The site on this target, a bacterial protein of the bacteriocin-protection, YdeI or OmpD-associated family, posed a problem of mixed chemistry. Greasy methionines and aromatic rings lay among positively charged side chains and exposed backbone. A binder had to cover the nonpolar parts without leaving polar groups cut off from both water and a partner.

Target sequence: MSKKVTFDAVIIQHGNMNAGYVKFPYDVQELYGVKGQVKVKALIDGKVTYRGSLAKMATPFHVLGITQAIRKELGKELGDTIHIVLEQDKEPREVILPQEVIALFSKHPKAKAFFDKLSYTDRKEYIVWITSAKREETKQNRLNLLIEKLENGRKLNDK

Starting minibinder, 64 residues: MDPEFRRILREVERLFRRYPLEEAKRRAARLVEEAPPEDAGSRELAAAMMEQEYLRELARRRRR

A model of the two together, with the target as the first chain:
């Protein structure tokens, strides 16, 4: 069972933008044992359920983004206080592989082995790159590059 | 800063160095669309961060 926490927080405006977040008042690594970003589910003001992430944005603390849609549903604005009940979201997060990728990996076990060791985010970046190709020629080129990059131990955006 | 936001900011800054302002904005938006933050809250914060950088760079280029 993930540890559930309860706190009140002010919706802080990000710069001068119509975008908001709340400061998470606990240490995420101490509380959940996770470095960096952590997936969470939150119940806000006892009525709005939100599945999101705690992340740092050039700050010493993690934040939870509070969307315009959430604020409208709550009847709240930037600067208002909300009540949050939050726990780690441990639902599996799998990247659905296109059949073409599955078939390709069956022929390239070294590439598959490296791919399977990547984080969810890195795996998703590769797959979105493949599926976003608008032309078949582009997709085929990206499939070839996928294998080449993975066999050389590279993430999609490694330099 | 978490790697996701750092990646986005770094790429936005790179694009502003390479392209005319409106082209850089379109390319930055496409880059995020191809690998967006998974949750809506993080996506809105990333979009706000990009718009803030765009407005800052626009103001910079309008000075003589």
């Amino acid at each position: 069972m993930s540890k559930k926490v309860t706190f009140d927080a002010v919706i802080i405006q990000h710069g001068n933008m119509n975008a908001g977040y709340v400061k998470f008042p606990y240490d995420v690594q101490e509380l959940y044992g996770v470095k960096g970003q952590v997936k969470v589910k939150a119940l806000i003001d006892g009525k709005v359920t939100y599945r999101g992430s705690l992340a740092k944005m050039a700050t010493p603390f993690h934040v939870l983004g509070i969307t315009q849609a959430i604020r409208k549903e709550l009847g709240k604005e930037l600067g208002d206080t909300i009540h949050i009940v939050l726990e780690q979201d441990k639902e599996p997060r799998e990247v659905i592989l296109p059949q073409e990728v599955i078939a390709l990996f069956s022929k390239h076990p070294k590439a598959k082995a490296f791919f399977d060791k990547l984080s969810y985010t890195d795996r998703k970046e590769y797959i979105v790159w493949i599926t976003s190709a608008k032309r078949e020629e582009t997709k085929q080129n990206r499939l070839n590059l996928l294998i080449e990059k993975l066999e050389n131990g590279r993430k999609l955006n490694d330099k | 800063m978490d790697p996701e936001f750092r990646r986005i900011l770094r790429e936005v800054e790179r694009l502003f160095r390479r392209y005319p302002l409106e082209e850089a904005k379109r390319r930055a938006a496409r880059l995020v669309e191809e690998a967006p933050p998974e949750d809506a809250g993080s996506r809105e914060l990333a979009a706000a961060m990009m718009e803030q950088e765009y407005l800052r760079e626009l103001a910079r280029r309008r000075r003589r």

All structures and binding outcomes here were predicted in silico from a model's assessment of the interface; none was measured.

The starting binder met the target through its N-terminal residues and its third helix. It served as the first lead, and each variant was compared with the current lead, the best design up to that point.

## Variant 1: p.Phe5Leu

Binder Phe5, in helix 1, rested against target Met57. With leucine there, predicted binding was reduced, and the swap was dropped. No reliable pose emerged, but the smaller side chain probably covered the methionine less well than a flat aromatic ring.

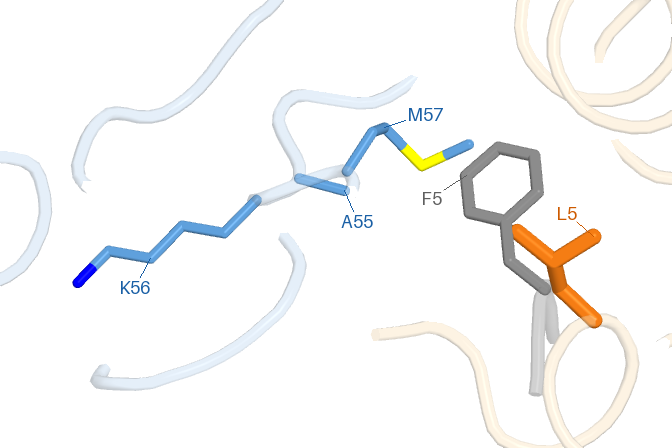
The p.Phe5Leu swap, with the old side chain in gray, the new one in orange, and target Ala55, Lys56 and Met57 in blue. Here and below, any dashes link polar atoms that lie close in one sampled model; a bond that most other predictions lack is treated as absent in the text.

## Variant 2: p.Glu44Asp

In helix 3, binder Glu44 lay against target Thr67 and hydrogen-bonded to the backbone of Gln68. Aspartate was strongly disfavored by the calculation, which could not place the binder with confidence. The swap kept the charge but removed one methylene, suggesting that the carboxylate needed its full reach to meet the backbone.

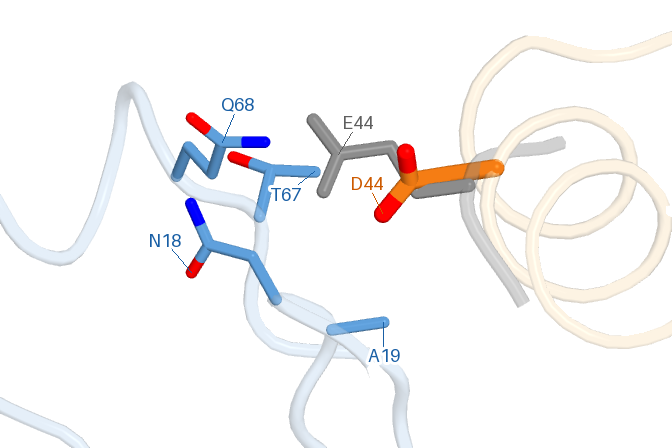
The p.Glu44Asp swap beside target Asn18, Ala19, Thr67 and Gln68.

## Variant 3: p.Glu51Gln

Binder Glu51, farther along helix 3, touched target Met17. Replacing its acid with an amide left predicted binding essentially unchanged, so the current lead stood. Gln51 still touched Met17, while contact with target His14 passed from binder Leu45 to Ala48. The negative charge appeared dispensable here.

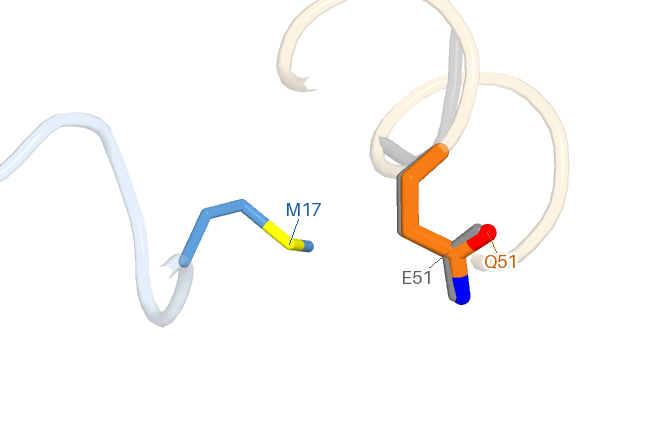
The p.Glu51Gln swap with target Met17.

## Variant 4: p.Ala48Leu

The methyl group of binder Ala48, in helix 3, also sat against target Met17. Leucine came out far behind in the prediction, with no dependable pose. Although leucine generally suits a methionine neighbor, its branched side chain may have lacked room where the helix approached the target loop.

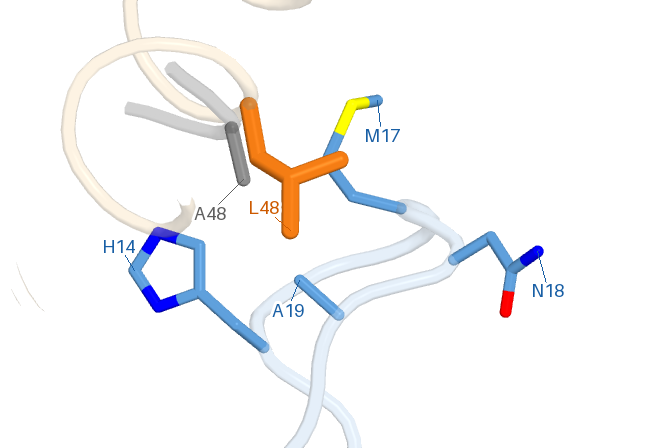
The p.Ala48Leu swap among target His14, Met17, Asn18 and Ala19.

## Variant 5: p.Glu38Met

At the start of helix 3, binder Glu38 formed a salt bridge with target Lys39. Methionine was predicted to be harmless, but offered no advantage and was not kept. Met38 made no lasting target contact. The lost bridge was probably worth little, as is common when water competes for both charges.

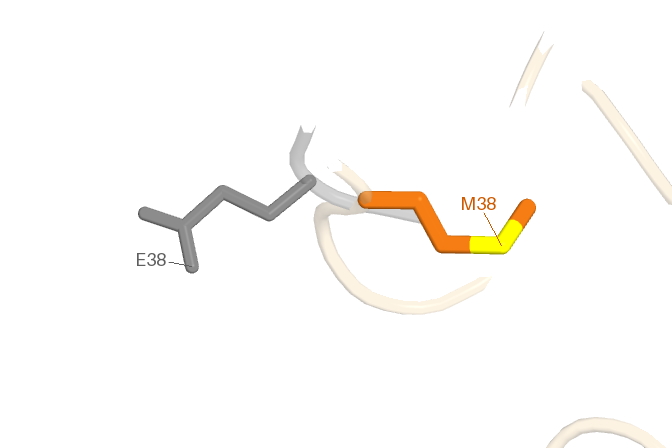
The p.Glu38Met swap, with no target residue close enough to draw.

## Variant 6: p.Arg7Glu

Binder Arg7, in helix 1, had no persistent contact with the target. Reversing its charge improved predicted binding, and this variant became the current lead. Glu7 found no target partner either, although binder Pro37 gained contact with target Ala55 and binder Met1 lost target Ala58. The effect was presumably indirect, perhaps because a less positive binder better suited a site bordered by lysines.

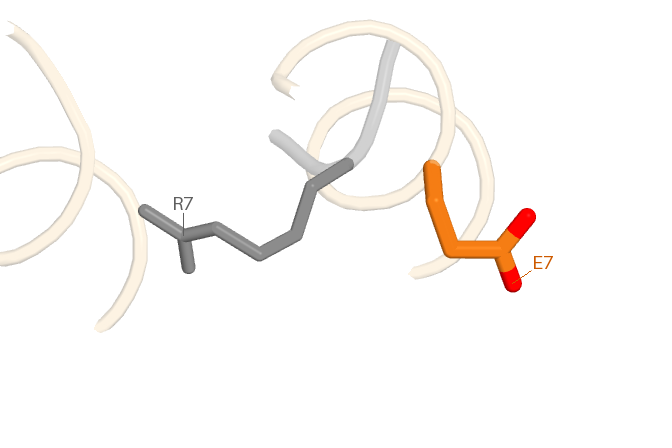
The p.Arg7Glu swap, with no target residue in drawing range.

## Variant 7: p.Asp39Gly

Binder Asp39, early in helix 3, lay against target Gly52 and Ser53, hydrogen-bonding to Tyr50 and to both the side chain and backbone of Ser53. Predicted binding fell sharply with glycine, and the binder's placement became uncertain. Removing the side chain eliminated its bonding groups, and glycine's flexibility may also have loosened the helix.

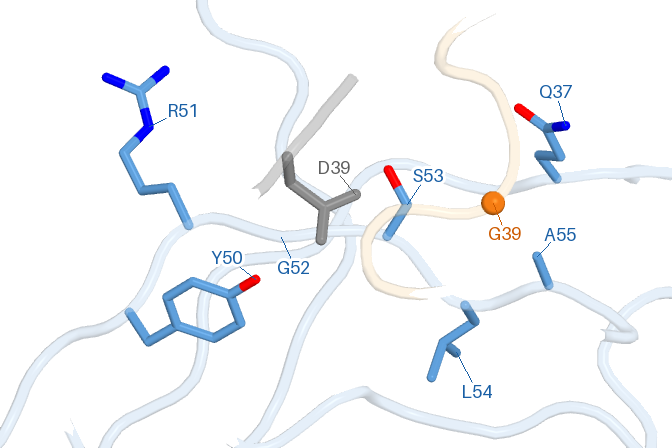
The p.Asp39Gly swap near target Gln37 and the stretch from Tyr50 to Ala55.

## Variant 8: p.Arg30Asn

Binder Arg30 sat in helix 2 without a regular target partner. The calculation disfavored asparagine. Asn30 likewise made no steady contact, and binder Gln52 lost its packing against target His14. Asparagine's poor helix-forming tendency may have unsettled the scaffold.

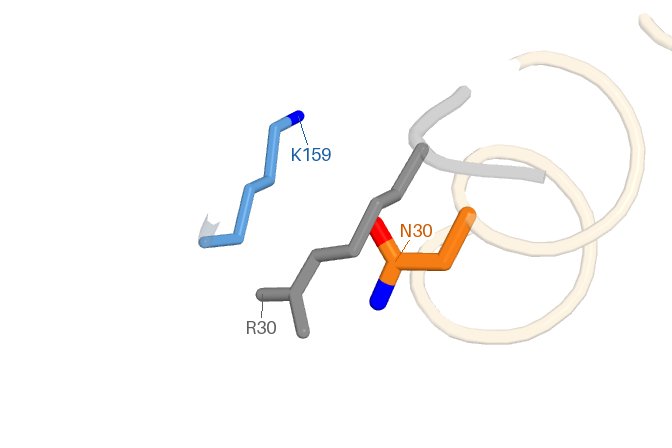
The p.Arg30Asn swap with target Lys159.

## Variant 9: p.Tyr54Lys

Binder Tyr54, in helix 3, did not consistently touch the target. Lysine was predicted to be very harmful and gave no trustworthy pose. Target contacts did not explain this; possibly the ring had helped hold the binder's own helices together.

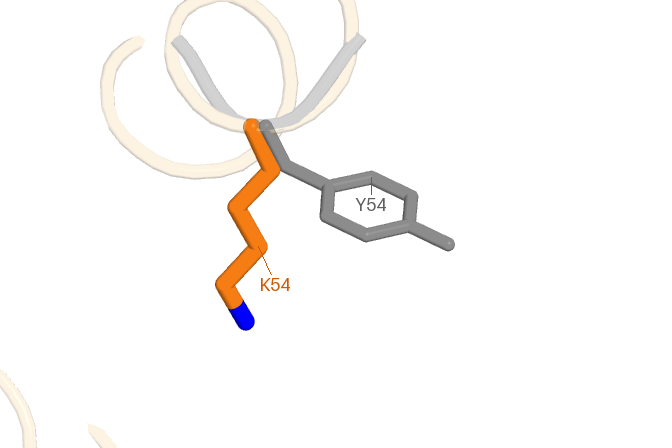
The p.Tyr54Lys swap, with no target residue near enough to show.

## Variant 10: p.Glu51Asp

This swap shortened binder Glu51, which still leaned on target Met17. The variant came out behind in the prediction. Asp51 only grazed the methionine. Since glutamine had been tolerated, length seemed to matter more than charge, with the second methylene probably supplying nonpolar contact.

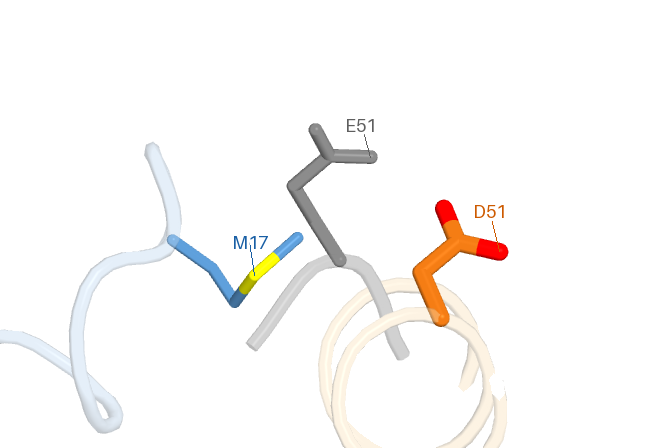
The p.Glu51Asp swap with target Met17.

## Variant 11: p.Leu45Trp

Binder Leu45, in helix 3, nestled among target His14, Tyr21 and Met57. Tryptophan greatly reduced predicted binding, and no convincing pose was found. These neighbors offered nonpolar surface, but the rigid indole was probably too large for the space between them.

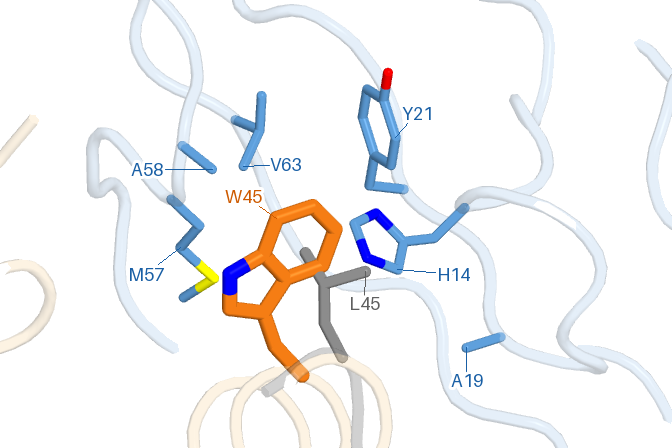
The p.Leu45Trp swap amid target His14, Ala19, Tyr21, Met57, Ala58 and Val63.

## Variant 12: p.Ala40Lys

Binder Ala40, near the start of helix 3, only brushed target Tyr50 and Thr67. Lysine was favored by the calculation and joined Glu7 in the current lead.

Lys40 itself merely skimmed Thr67, but the binder shifted on the target. Binder Met1 gained contact with target Met57, and binder Asp2 gained contact with target Ala55 and a hydrogen bond to the Gln37 backbone. Binder Pro37 let go of target Gln37, Ser53 and Ala55. The benefit may have come from this repositioning, since the lysine formed no salt bridge to the target.

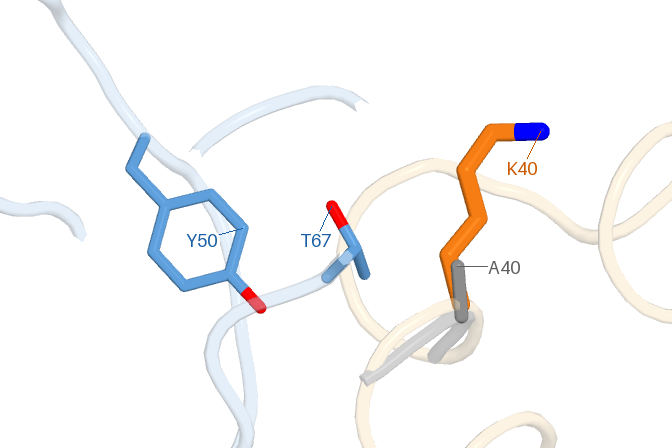
The p.Ala40Lys swap beside target Tyr50 and Thr67.

## Variant 13: p.Ala35Ser

Binder Ala35 lay in the loop before helix 3, without sustained target contact. Serine made no appreciable difference to predicted binding and was not carried forward. It also found no target partner, so its small hydroxyl probably just faced water.

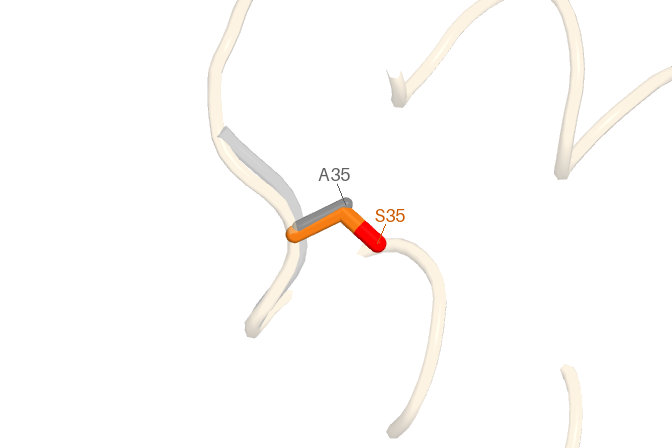
The p.Ala35Ser swap, with no target residue close enough to appear.

## Variant 14: p.Asp2Thr

In the N-terminal loop, binder Asp2 touched target Gly36, Ala55 and Lys56. Its side chain hydrogen-bonded to the backbones of target Gln37 and Lys56, and its own backbone paired with that of Lys56. Threonine came out ahead in the prediction and entered the current lead.

Thr2 kept the packing and both kinds of bond to Lys56, while binder Glu4 took over bonding to the Gln37 backbone. Binder Phe5 gained contact with target Ala55, and binder Glu38 regained its salt bridge to target Lys39. Threonine plausibly fitted because its hydroxyl could bond to the backbone without the cost of partly burying a charge.

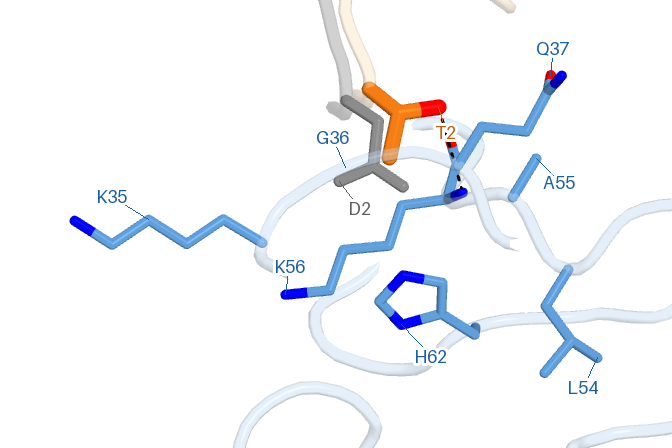
The p.Asp2Thr swap with target residues including Gly36, Gln37, Ala55 and Lys56.

## Variant 15: p.Glu13Arg

Binder Glu13, in helix 1, had no stable contact across the interface. The calculation heavily disfavored arginine. Arg13 made no steady contact either, but binder Thr2 lost its packing on target Ala55 and Lys56 and its side-chain bond to the Lys56 backbone. New contacts from binder Asp39 to target Gly52 and Ser53, and from binder Leu45 to target His14, evidently did not compensate. Together with p.Arg7Glu, this suggested that positive charge on helix 1 suited the site poorly.

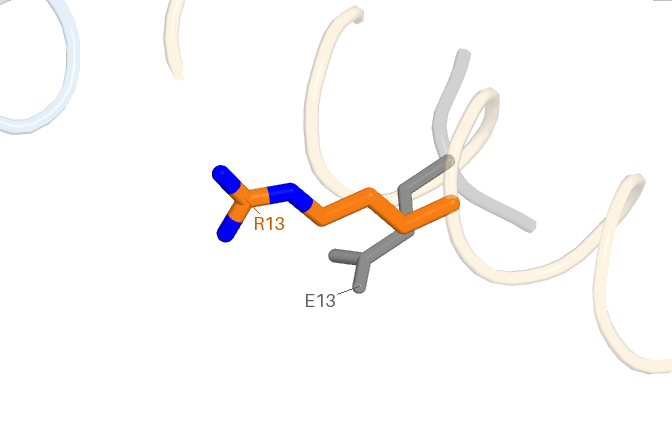
The p.Glu13Arg swap, with no target residue within drawing distance.

## Variant 16: p.Thr2Tyr

Binder Thr2 was tucked against target Gly36, Ala55 and Lys56 and bonded to the Lys56 backbone. Tyrosine was predicted to be harmful. It still touched Gly36 and Lys56 and added packing and a hydrogen bond with target His62, but lost Ala55 and the bonds to Lys56. The contacts that binder Glu4, Phe5 and Glu38 had gained with threonine also disappeared. The ring probably pushed the N-terminus out of its close fit.

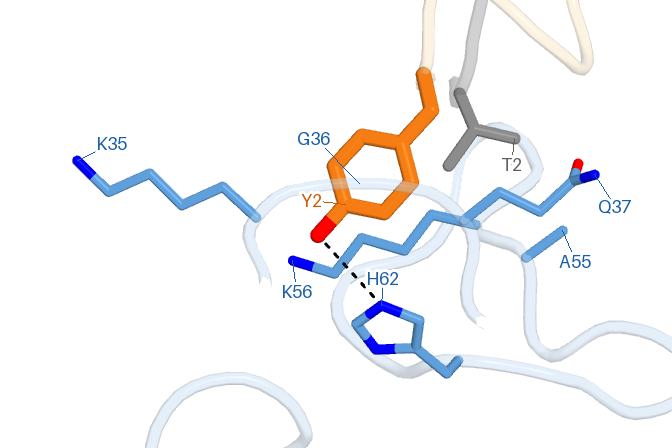
The p.Thr2Tyr swap with target residues including Gly36, Ala55, Lys56 and His62.

## Variant 17: p.Asp39Glu

In the current lead, binder Asp39 made only glancing contact with target Gln37 and Ser53. Predicted binding held about level with glutamate, and aspartate was retained. Glu39 had no steady target contact, while binder Met49 gained one with target Met57. Position 39 apparently contributed little directly in this pose, so the earlier glycine penalty may have reflected either the older pose or a weakened helix.

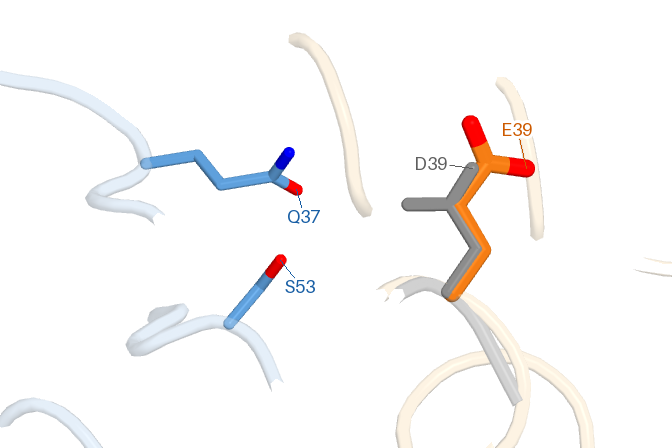
The p.Asp39Glu swap near target Gln37 and Ser53.

## Variant 18: p.Ala48Tyr

Binder Ala48 remained against target Met17. With tyrosine in its place, predicted binding was reduced. Tyr48 touched target Met17, Asn18 and Ala19 and hydrogen-bonded to Gln68, but binder Glu44 lost a salt bridge to target Arg71. As with leucine, added bulk seemed to disturb the seating of helix 3, and the extra contacts did not make up for it.

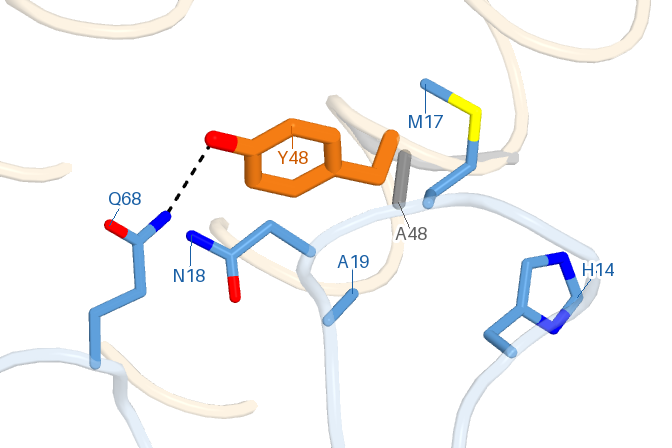
The p.Ala48Tyr swap among target His14, Met17, Asn18, Ala19 and Gln68.

## The final design

The best design was variant 14, which carried p.Arg7Glu, p.Ala40Lys and p.Asp2Thr. Its predicted binding was far better than that of the start, and its interface was modelled with confidence.

Final sequence: MTPEFREILREVERLFRRYPLEEAKRRAARLVEEAPPEDKGSRELAAAMMEQEYLRELARRRRR

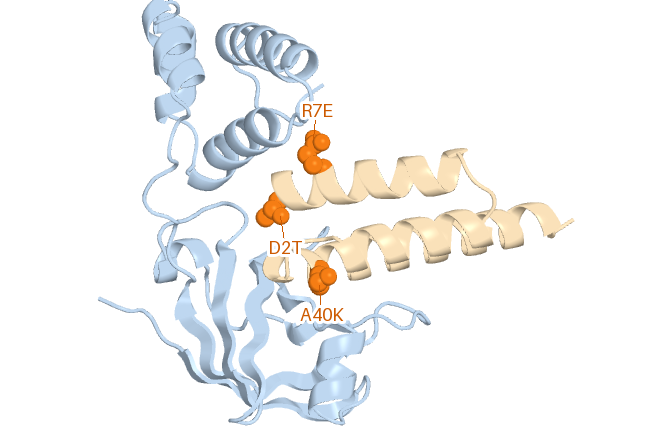
The final complex, with the target in pale blue, the binder in pale orange and the side chains changed from the start as orange spheres.

## What the target asked of a binder

The predictions favored two areas of contact. At the binder's N-terminus, they preferred a small, neutral hydrogen-bonding residue, Thr2, against the target Lys56 backbone, and an aromatic Phe5 over target Ala55 and Met57. Along binder helix 3, they preferred a long acidic Glu44 reaching target Gln68 and Arg71, and a medium-sized nonpolar Leu45, which ended up against target Ala19, Gly20 and Tyr21. Target Met17 was best served by a small residue at binder position 48 and one of glutamate or glutamine length at 51.

Outside the main contacts, the calculation favored glutamate over arginine at binder positions 7 and 13, lysine at 40, and keeping Arg30 and Tyr54. It disfavored bulky replacements at 2, 45 and 48, smaller side chains at 5, 44 and 51, and glycine at 39.